# Fitting a Minibinder to an Archaeal CN Hydrolase Domain

The surface covered by the binder, on a CN hydrolase domain-containing protein from Archaea, combined loops, a short helical stretch and strands. It offered aromatic and aliphatic side chains, exposed backbone and several charged groups.

Target sequence: MLVELAQIDIELGNKEANLDKAVRIIEESNADLILFPELFTTGFDFNNLADLAEPLNGRTIERISDICEKSIVAGSIIEDSNMWLYNTFVLIDNTGVIGKYRKIHLFDREKHYLSAGDDISVCANFPTLRKKHWEPLIKARAIENQFFVIACNRVGKDRVSEYFGRSIAVDPWGDVLTLGDGGEEILRCRVDRKMVREIRKGFPVLRDIRIR

Starting sequence of the 93-residue minibinder: GEKKFTLIAEQIEEDGKNYLDIILDFEGEKATVRIKTSPDFDIEDYKDEIAFINNFGKKRARESDDKKLVVKIVAERAKMIFESLGFEVEISN

Co-folded model of the target and the binder:
Amino acid sequence: MLVELAQIDIELGNKEANLDKAVRIIEESNADLILFPELFTTGFDFNNLADLAEPLNGRTIERISDICEKSIVAGSIIEDSNMWLYNTFVLIDNTGVIGKYRKIHLFDREKHYLSAGDDISVCANFPTLRKKHWEPLIKARAIENQFFVIACNRVGKDRVSEYFGRSIAVDPWGDVLTLGDGGEEILRCRVDRKMVREIRKGFPVLRDIRIR
Amino acid sequence: GEKKFTLIAEQIEEDGKNYLDIILDFEGEKATVRIKTSPDFDIEDYKDEIAFINNFGKKRARESDDKKLVVKIVAERAKMIFESLGFEVEISN
């Protein structure tokens, strides 16, 4: 399974430019899974987030879904639903949204995790102030759950924050498959899902632990 | 017509207690979101949260003529945001 992490800069509030960039990345990719950073179409444009919000059957999802031939696309958008706004992490294929997780609080630093089966966890996160804790925590999650963890951060800076990248993919042993630096980069790795079964056979106690 | 939604954020000290008051007004319909704060509270540390609440309120006001509902939903959103940050919050009309 080929996975890409789109460690990209995001233009604050410029949904069309950010979406155009995402579409180009998806169209040029042959990956099975493409992961984008948290709020990859808007950034955290606190002055305009409400105006930038869309329903899950809106333009952003439609445009991405129309070009997803064989890839699954993961990322988060500002969702408008029933007069409420959510930071919603989505999995998108050619039929639309096939999985979602709504962040309970927009400003909570809670990580967005979605499971693709029981063997891959994906995370789109905005940069943390403690970048030295980022890698150890991602490795620990992969080890304790005996699955792959694929985590994508953005880069660049805006008036809200500075973003350090270091997107990472980790196998169920905690070994790093790929790691970004602080620049724009499309990281690629191959995920061998058979490895999850092999590790769980050797350490059967750990396979009963699931964290969401 | 033009719908007027306003938000005013004020730090208040009353009887040795400290508050942040977020005062919402949609064309005469009002609510106050009172956040219990410490003496060293700095409103600038929360400017992004306040900016979001203001933008959310303006969007809701453009989309609805139900002034009481708009003010209520915005006040409840403000309460949720500040409670998630660890504050005690009360709403009054």

The binder's first helix lay across the target's F46 to D51 and reached its D80, M83, L85 and F107. The second helix met the target's W84, L85, H105 and F107. All structures and binding effects described here were computed, and none was measured.

## R77->Q

R77, in the binder's second helix, rested against the target's W84 and hydrogen-bonded to the backbone of its L85. Compared with the starting design, R77->Q was strongly positive for computed binding and was carried forward. Glutamine kept both interactions, while the binder's F56 gained contact with the target's A50, and its E76 with W84. A shorter, neutral side chain may have made the same hydrogen bond with less cost in flexibility and desolvation.

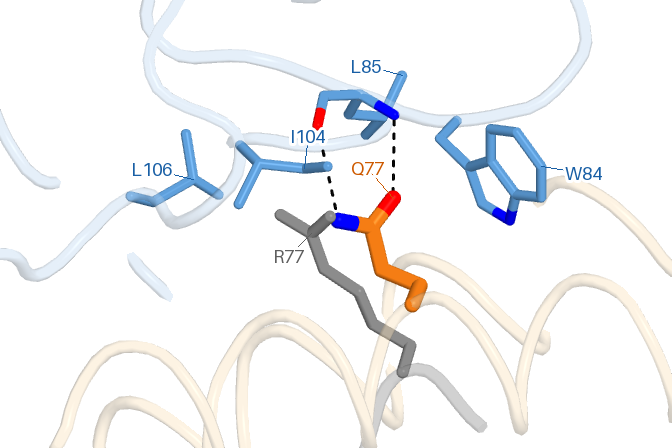
R77->Q beside the target's W84 and L85, with the old side chain gray, the new one orange and target residues blue. Each close-up shows one of several predicted models, with close polar atoms joined by dashes; a bond that most other predictions lack is treated as absent in the text.

## R60->H

In the best design so far, the first helix's R60 formed a salt bridge with the target's D80 and a hydrogen bond to its M83 backbone. With R60->H, the binder was predicted to hold the target less firmly. Histidine kept the hydrogen bond and touched M83, but the salt bridge disappeared, probably because histidine is shorter and mostly uncharged.

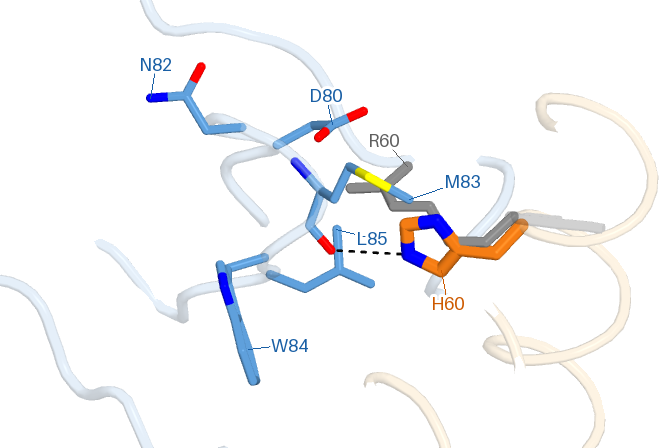
R60->H near the target's D80 and M83.

## R60->Y

The binder's R60, linking the target's D80 and M83, was next replaced by tyrosine. By the model's reckoning, this mutant was a much weaker binder than the best design so far. It could not be placed reliably on the target, though a rigid, neutral ring would be a poor substitute for a flexible cation.

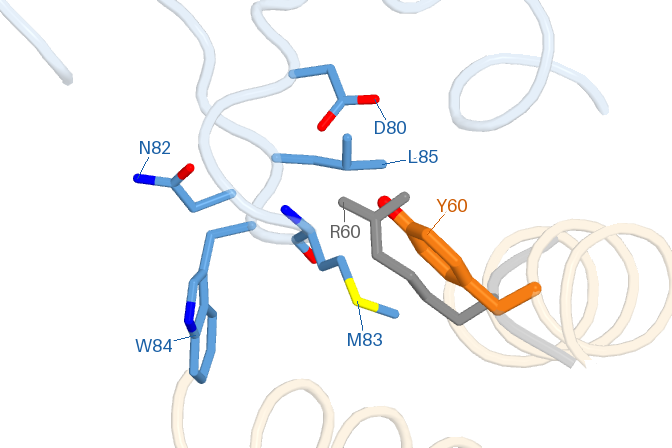
R60->Y with the target's D80, M83 and W84.

## A51->V and I81->Q

The binder's A51, in the first helix, grazed the target's F46 and N47, while its I81, in the second, lay against F107. With both mutations, predicted binding deteriorated sharply, and no dependable arrangement of the complex emerged. Valine may have crowded the loop, or glutamine may have spoiled a nonpolar contact; their effects could not be separated.

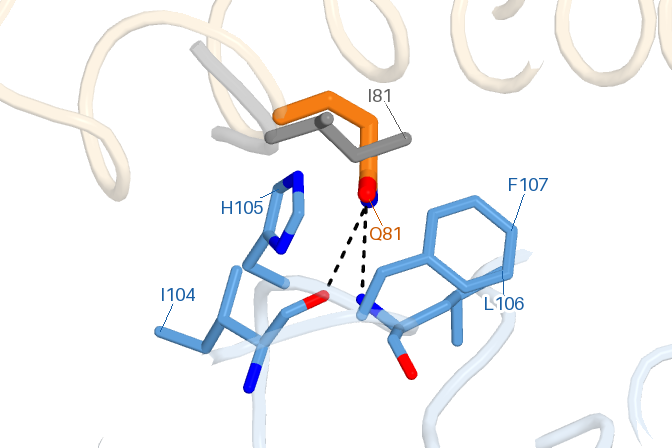
I81->Q near the target's L106 and F107.

## E76->Y and M80->R

On the binder's second helix, E76 touched the target's W84, and M80 touched both W84 and I104. In the calculations, this pair of mutations was a setback. Both new residues still met W84, but arginine traded the packing against I104 for a hydrogen bond to its backbone. Lost nonpolar contact may have contributed, although the tyrosine could also have been responsible.

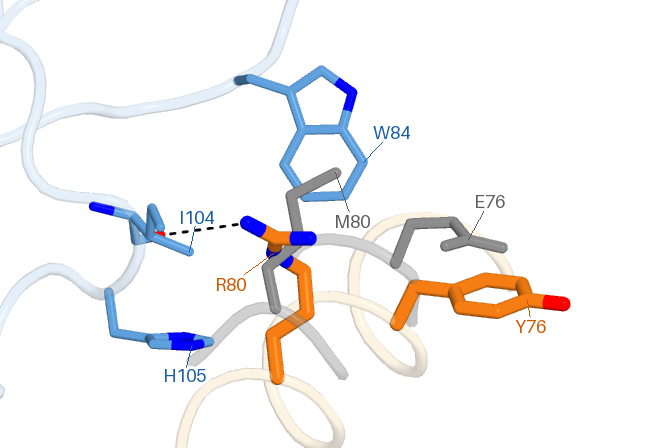
M80->R and E76->Y beside the target's W84 and I104.

## R60->E

This mutation reversed the charge of the binder's R60, the partner of the target's D80 and M83 backbone. Following R60->E, the modelled complex was far less stable, and its geometry was uncertain. Glutamate would be expected to repel D80 and could not donate a hydrogen bond. Together with histidine and tyrosine, it pointed to a need for a long, positive donor here.

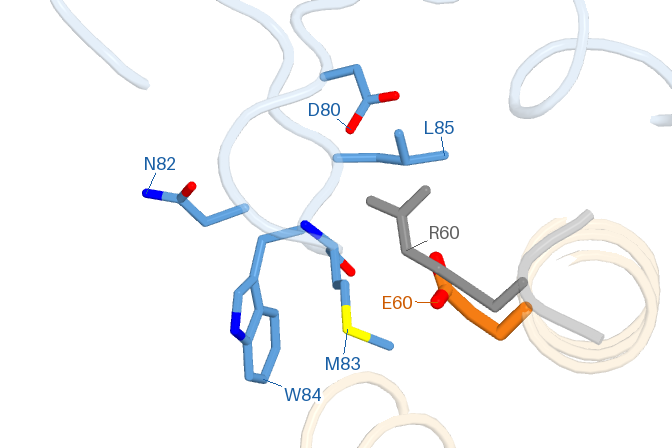
R60->E near the target's D80 and M83.

## I73->S and M80->K

The binder's I73, in the second helix, lay against the target's M83 and made a backbone hydrogen bond to W84; its M80 touched W84 and I104. Against the best design so far, the double mutation was negative for computed binding. Serine hardly reached M83 or W84, and lysine kept only W84. Both changes removed nonpolar contact, so either could have accounted for the decline.

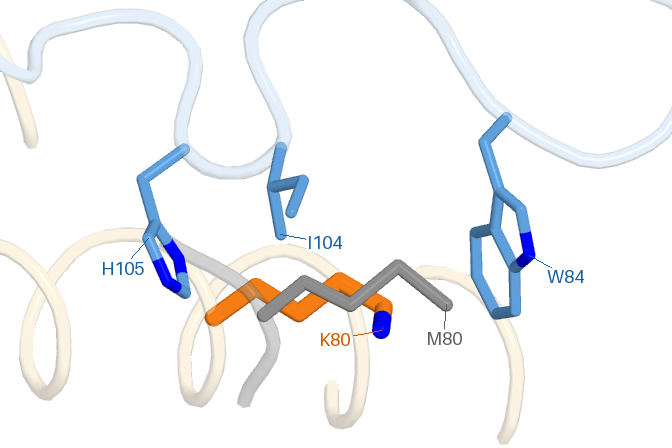
M80->K with the target's W84, I104 and H105.

## F56->Y and M80->W

The first helix's F56 sat against the target's A50 and L85, and the second helix's M80 against its W84 and I104. With these mutations, the binder was predicted to hold the target more firmly, and the mutant became the best design so far.

Tyrosine retained the old contacts and added a hydrogen bond to the target's M83 backbone. Tryptophan also kept its predecessor's contacts, extended to L106 and hydrogen-bonded to the I104 backbone. Each offered a ring carrying a donor, which plausibly suited nonpolar surface bordered by exposed backbone, but neither could be credited alone.

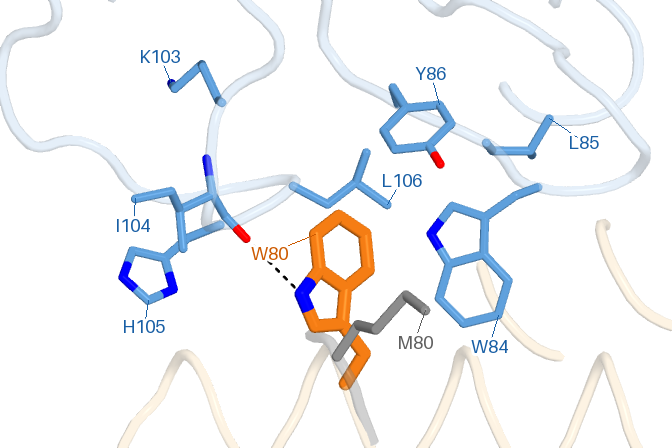
M80->W among the target's W84, I104 and L106.

## F52->L and R60->Q

The binder's F52, in the first helix, contacted the target's L49, A50, L85, L106 and F107, while its R60 engaged D80 and M83. The model rated the double mutant a far weaker binder than the best design so far. Leucine retained only L49 and F107. Glutamine still touched M83 but lost the salt bridge and hydrogen bond, although the binder's K59 now paired with D80. Given the earlier mutants, losing arginine was a likely contributor.

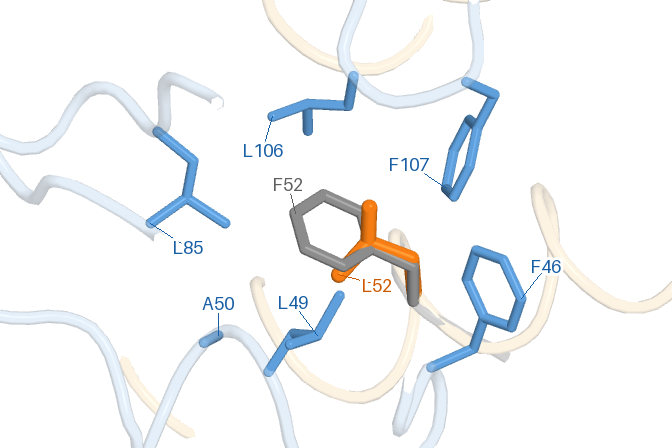
F52->L facing the target's L49, L85, L106 and F107.

## W80->Y

The binder's W80 spanned the target's W84, I104 and L106 and hydrogen-bonded to the I104 backbone. With tyrosine in its place, predicted binding deteriorated. The hydrogen bond and the W84 contact survived, but packing against I104 and L106 did not. The breadth of the indole ring therefore seemed to matter beyond its ability to donate a hydrogen bond.

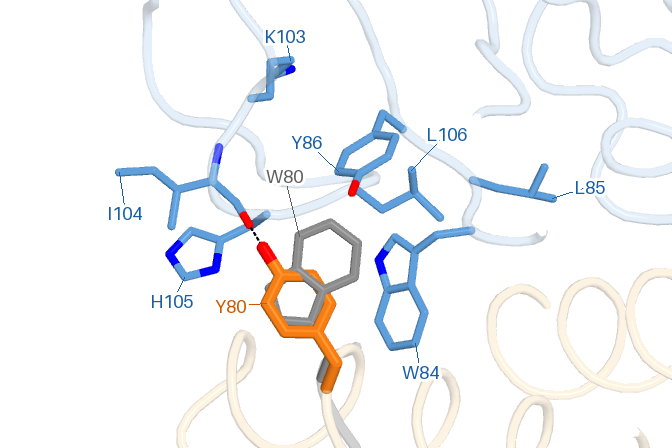
W80->Y beside the target's W84, I104 and L106.

## F52->H and S84->T

The binder's F52 occupied the nonpolar patch around the target's L49, L85 and F107, and its S84, in the second helix, touched H105. Together, the mutations were a major computed setback. Threonine kept H105, but histidine held only F107, and the binder's N55 lost contacts with the target's N48, A50 and D51. A new salt bridge from the binder's D48 to the target's R159 did not compensate. Histidine may have been too polar for the patch, though it was not tested alone.

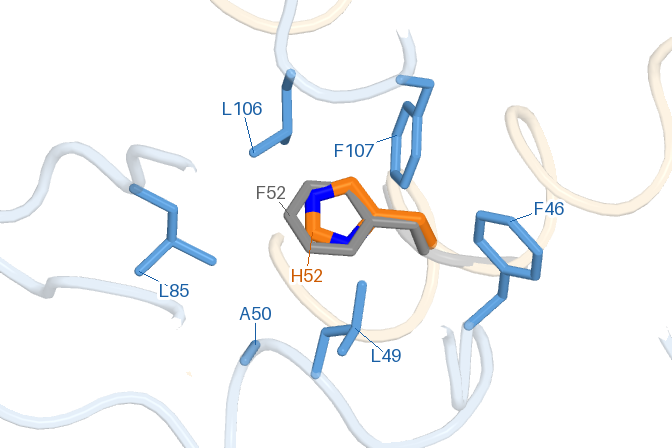
F52->H near the target's L49, L85 and F107.

## N18->H

N18, on the binder's second strand, had no lasting contact with the target. Following N18->H, the modelled complex was about equally stable, and the mutation was not kept. Histidine made no steady contact either, as might be expected away from the interface.

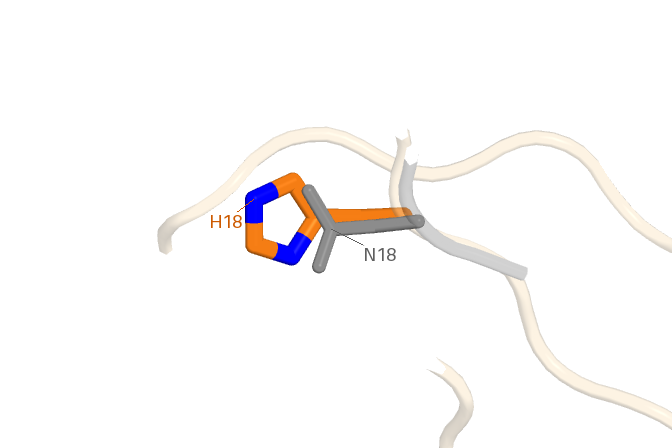
N18->H, with no target residue close enough to be drawn.

## E76->R

The binder's E76 lay against the target's W84. Relative to the best design so far, E76->R was negative for computed binding. Arginine still touched W84, but the binder's W80 lost contact with the target's L106. The substitution may have shifted the nearby tryptophan, although the contacts gave no clear mechanism.

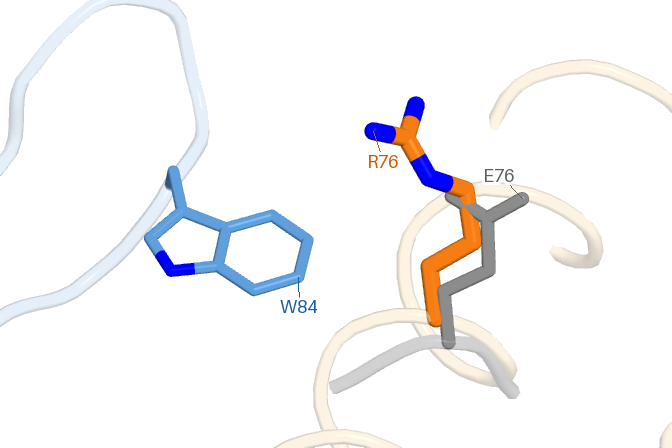
E76->R next to the target's W84.

## W80->K

Lysine was next placed at the binder's W80, which covered the target's W84, I104 and L106. The binder was predicted to hold the target much less firmly. Lysine kept W84 and made a backbone hydrogen bond to H105, but lost I104 and L106; the binder's N55 and Q77 also shed contacts. A slender, charged chain apparently replaced the indole even less well than tyrosine had.

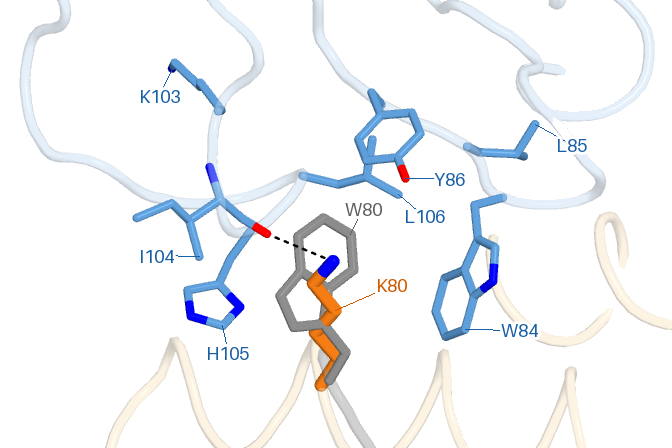
W80->K among the target's W84, I104, H105 and L106.

## N55->S, R60->K and W80->K

The first helix's N55 hydrogen-bonded to the target's N47, A50 and D51 and touched N48. The binder's R60 engaged D80 and M83, and its W80 covered W84, I104 and L106. By the model's reckoning, the triple mutant was a far weaker binder, and its position on the target was unresolved. W80->K had been very damaging alone, so little could be inferred about the other mutations.

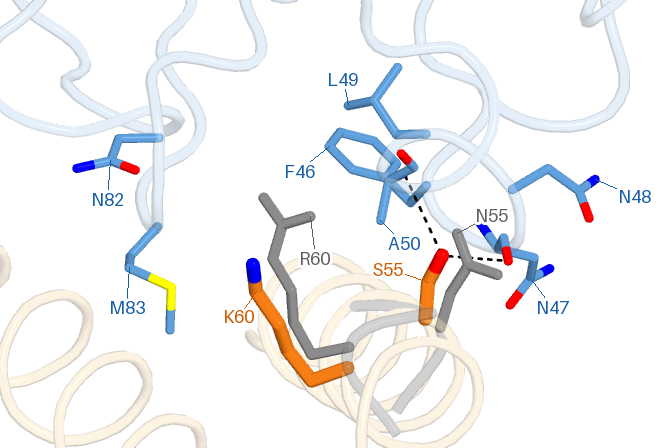
N55->S and R60->K near the target's N47, A50 and M83.

## F52->V, N55->S and Y56->L

These mutations clustered on the binder's first helix. F52 filled the patch around the target's L49, L85 and F107; N55 bonded to N47, A50 and D51; and Y56 touched A50, L85 and the M83 backbone. Predicted binding improved over the best design so far, and all three were kept.

Valine met the target's F46, L49 and F107, serine hydrogen-bonded to the L49 and A50 backbone, and leucine retained L85. The binder's A51 now rested against F46 and N47, and its E49 formed a salt bridge with R109, although its E76 lost W84 and its W80 lost packing against I104. Shrinking these neighbors together may have let the helix settle differently, which could explain why valine was accommodated when leucine and histidine, with other partner mutations, had fared badly.

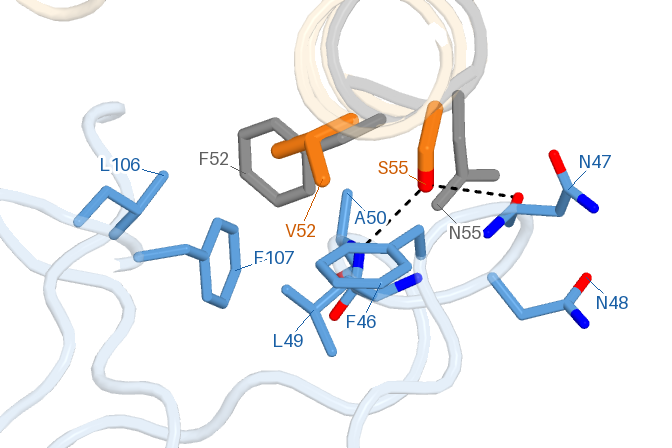
N55->S and F52->V beside the target's F46, L49, A50 and F107.

## What the target wanted from a binder

The last mutant was the best overall, with a confidently modelled interface and far better predicted binding than the start. It carried F52->V, N55->S, F56->L (by way of tyrosine), R77->Q and M80->W.

Final sequence: GEKKFTLIAEQIEEDGKNYLDIILDFEGEKATVRIKTSPDFDIEDYKDEIAVINSLGKKRARESDDKKLVVKIVAEQAKWIFESLGFEVEISN

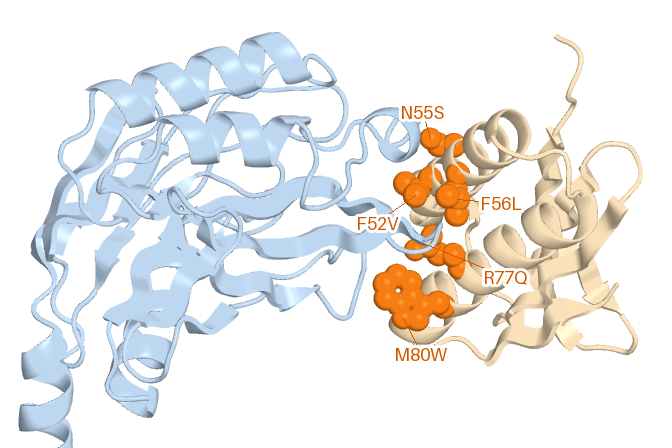
The final complex, with the target pale blue, the binder pale orange and side chains differing from the start as orange spheres.

The predictions favored arginine at binder position 60, reaching the target's D80 and M83 backbone, and glutamine at 77, against its W84 and L85. At binder position 80, beside the target's W84, they preferred tryptophan to tyrosine or lysine. On the first helix, they favored nonpolar side chains at 52 and 56 with a small hydrogen-bond donor at 55, a combination supported only as a set. The binder's E49, K59 and R62 supplied salt bridges to the target's R109, D80 and D51, though these binder positions were never varied.

The predictions argued against acidic or aromatic residues at binder position 60, lysine at 80 and arginine at 76. More tentatively, since the evidence came from combined mutations, they discouraged polar replacements at binder positions 52, 73 and 81, which faced nonpolar parts of the target.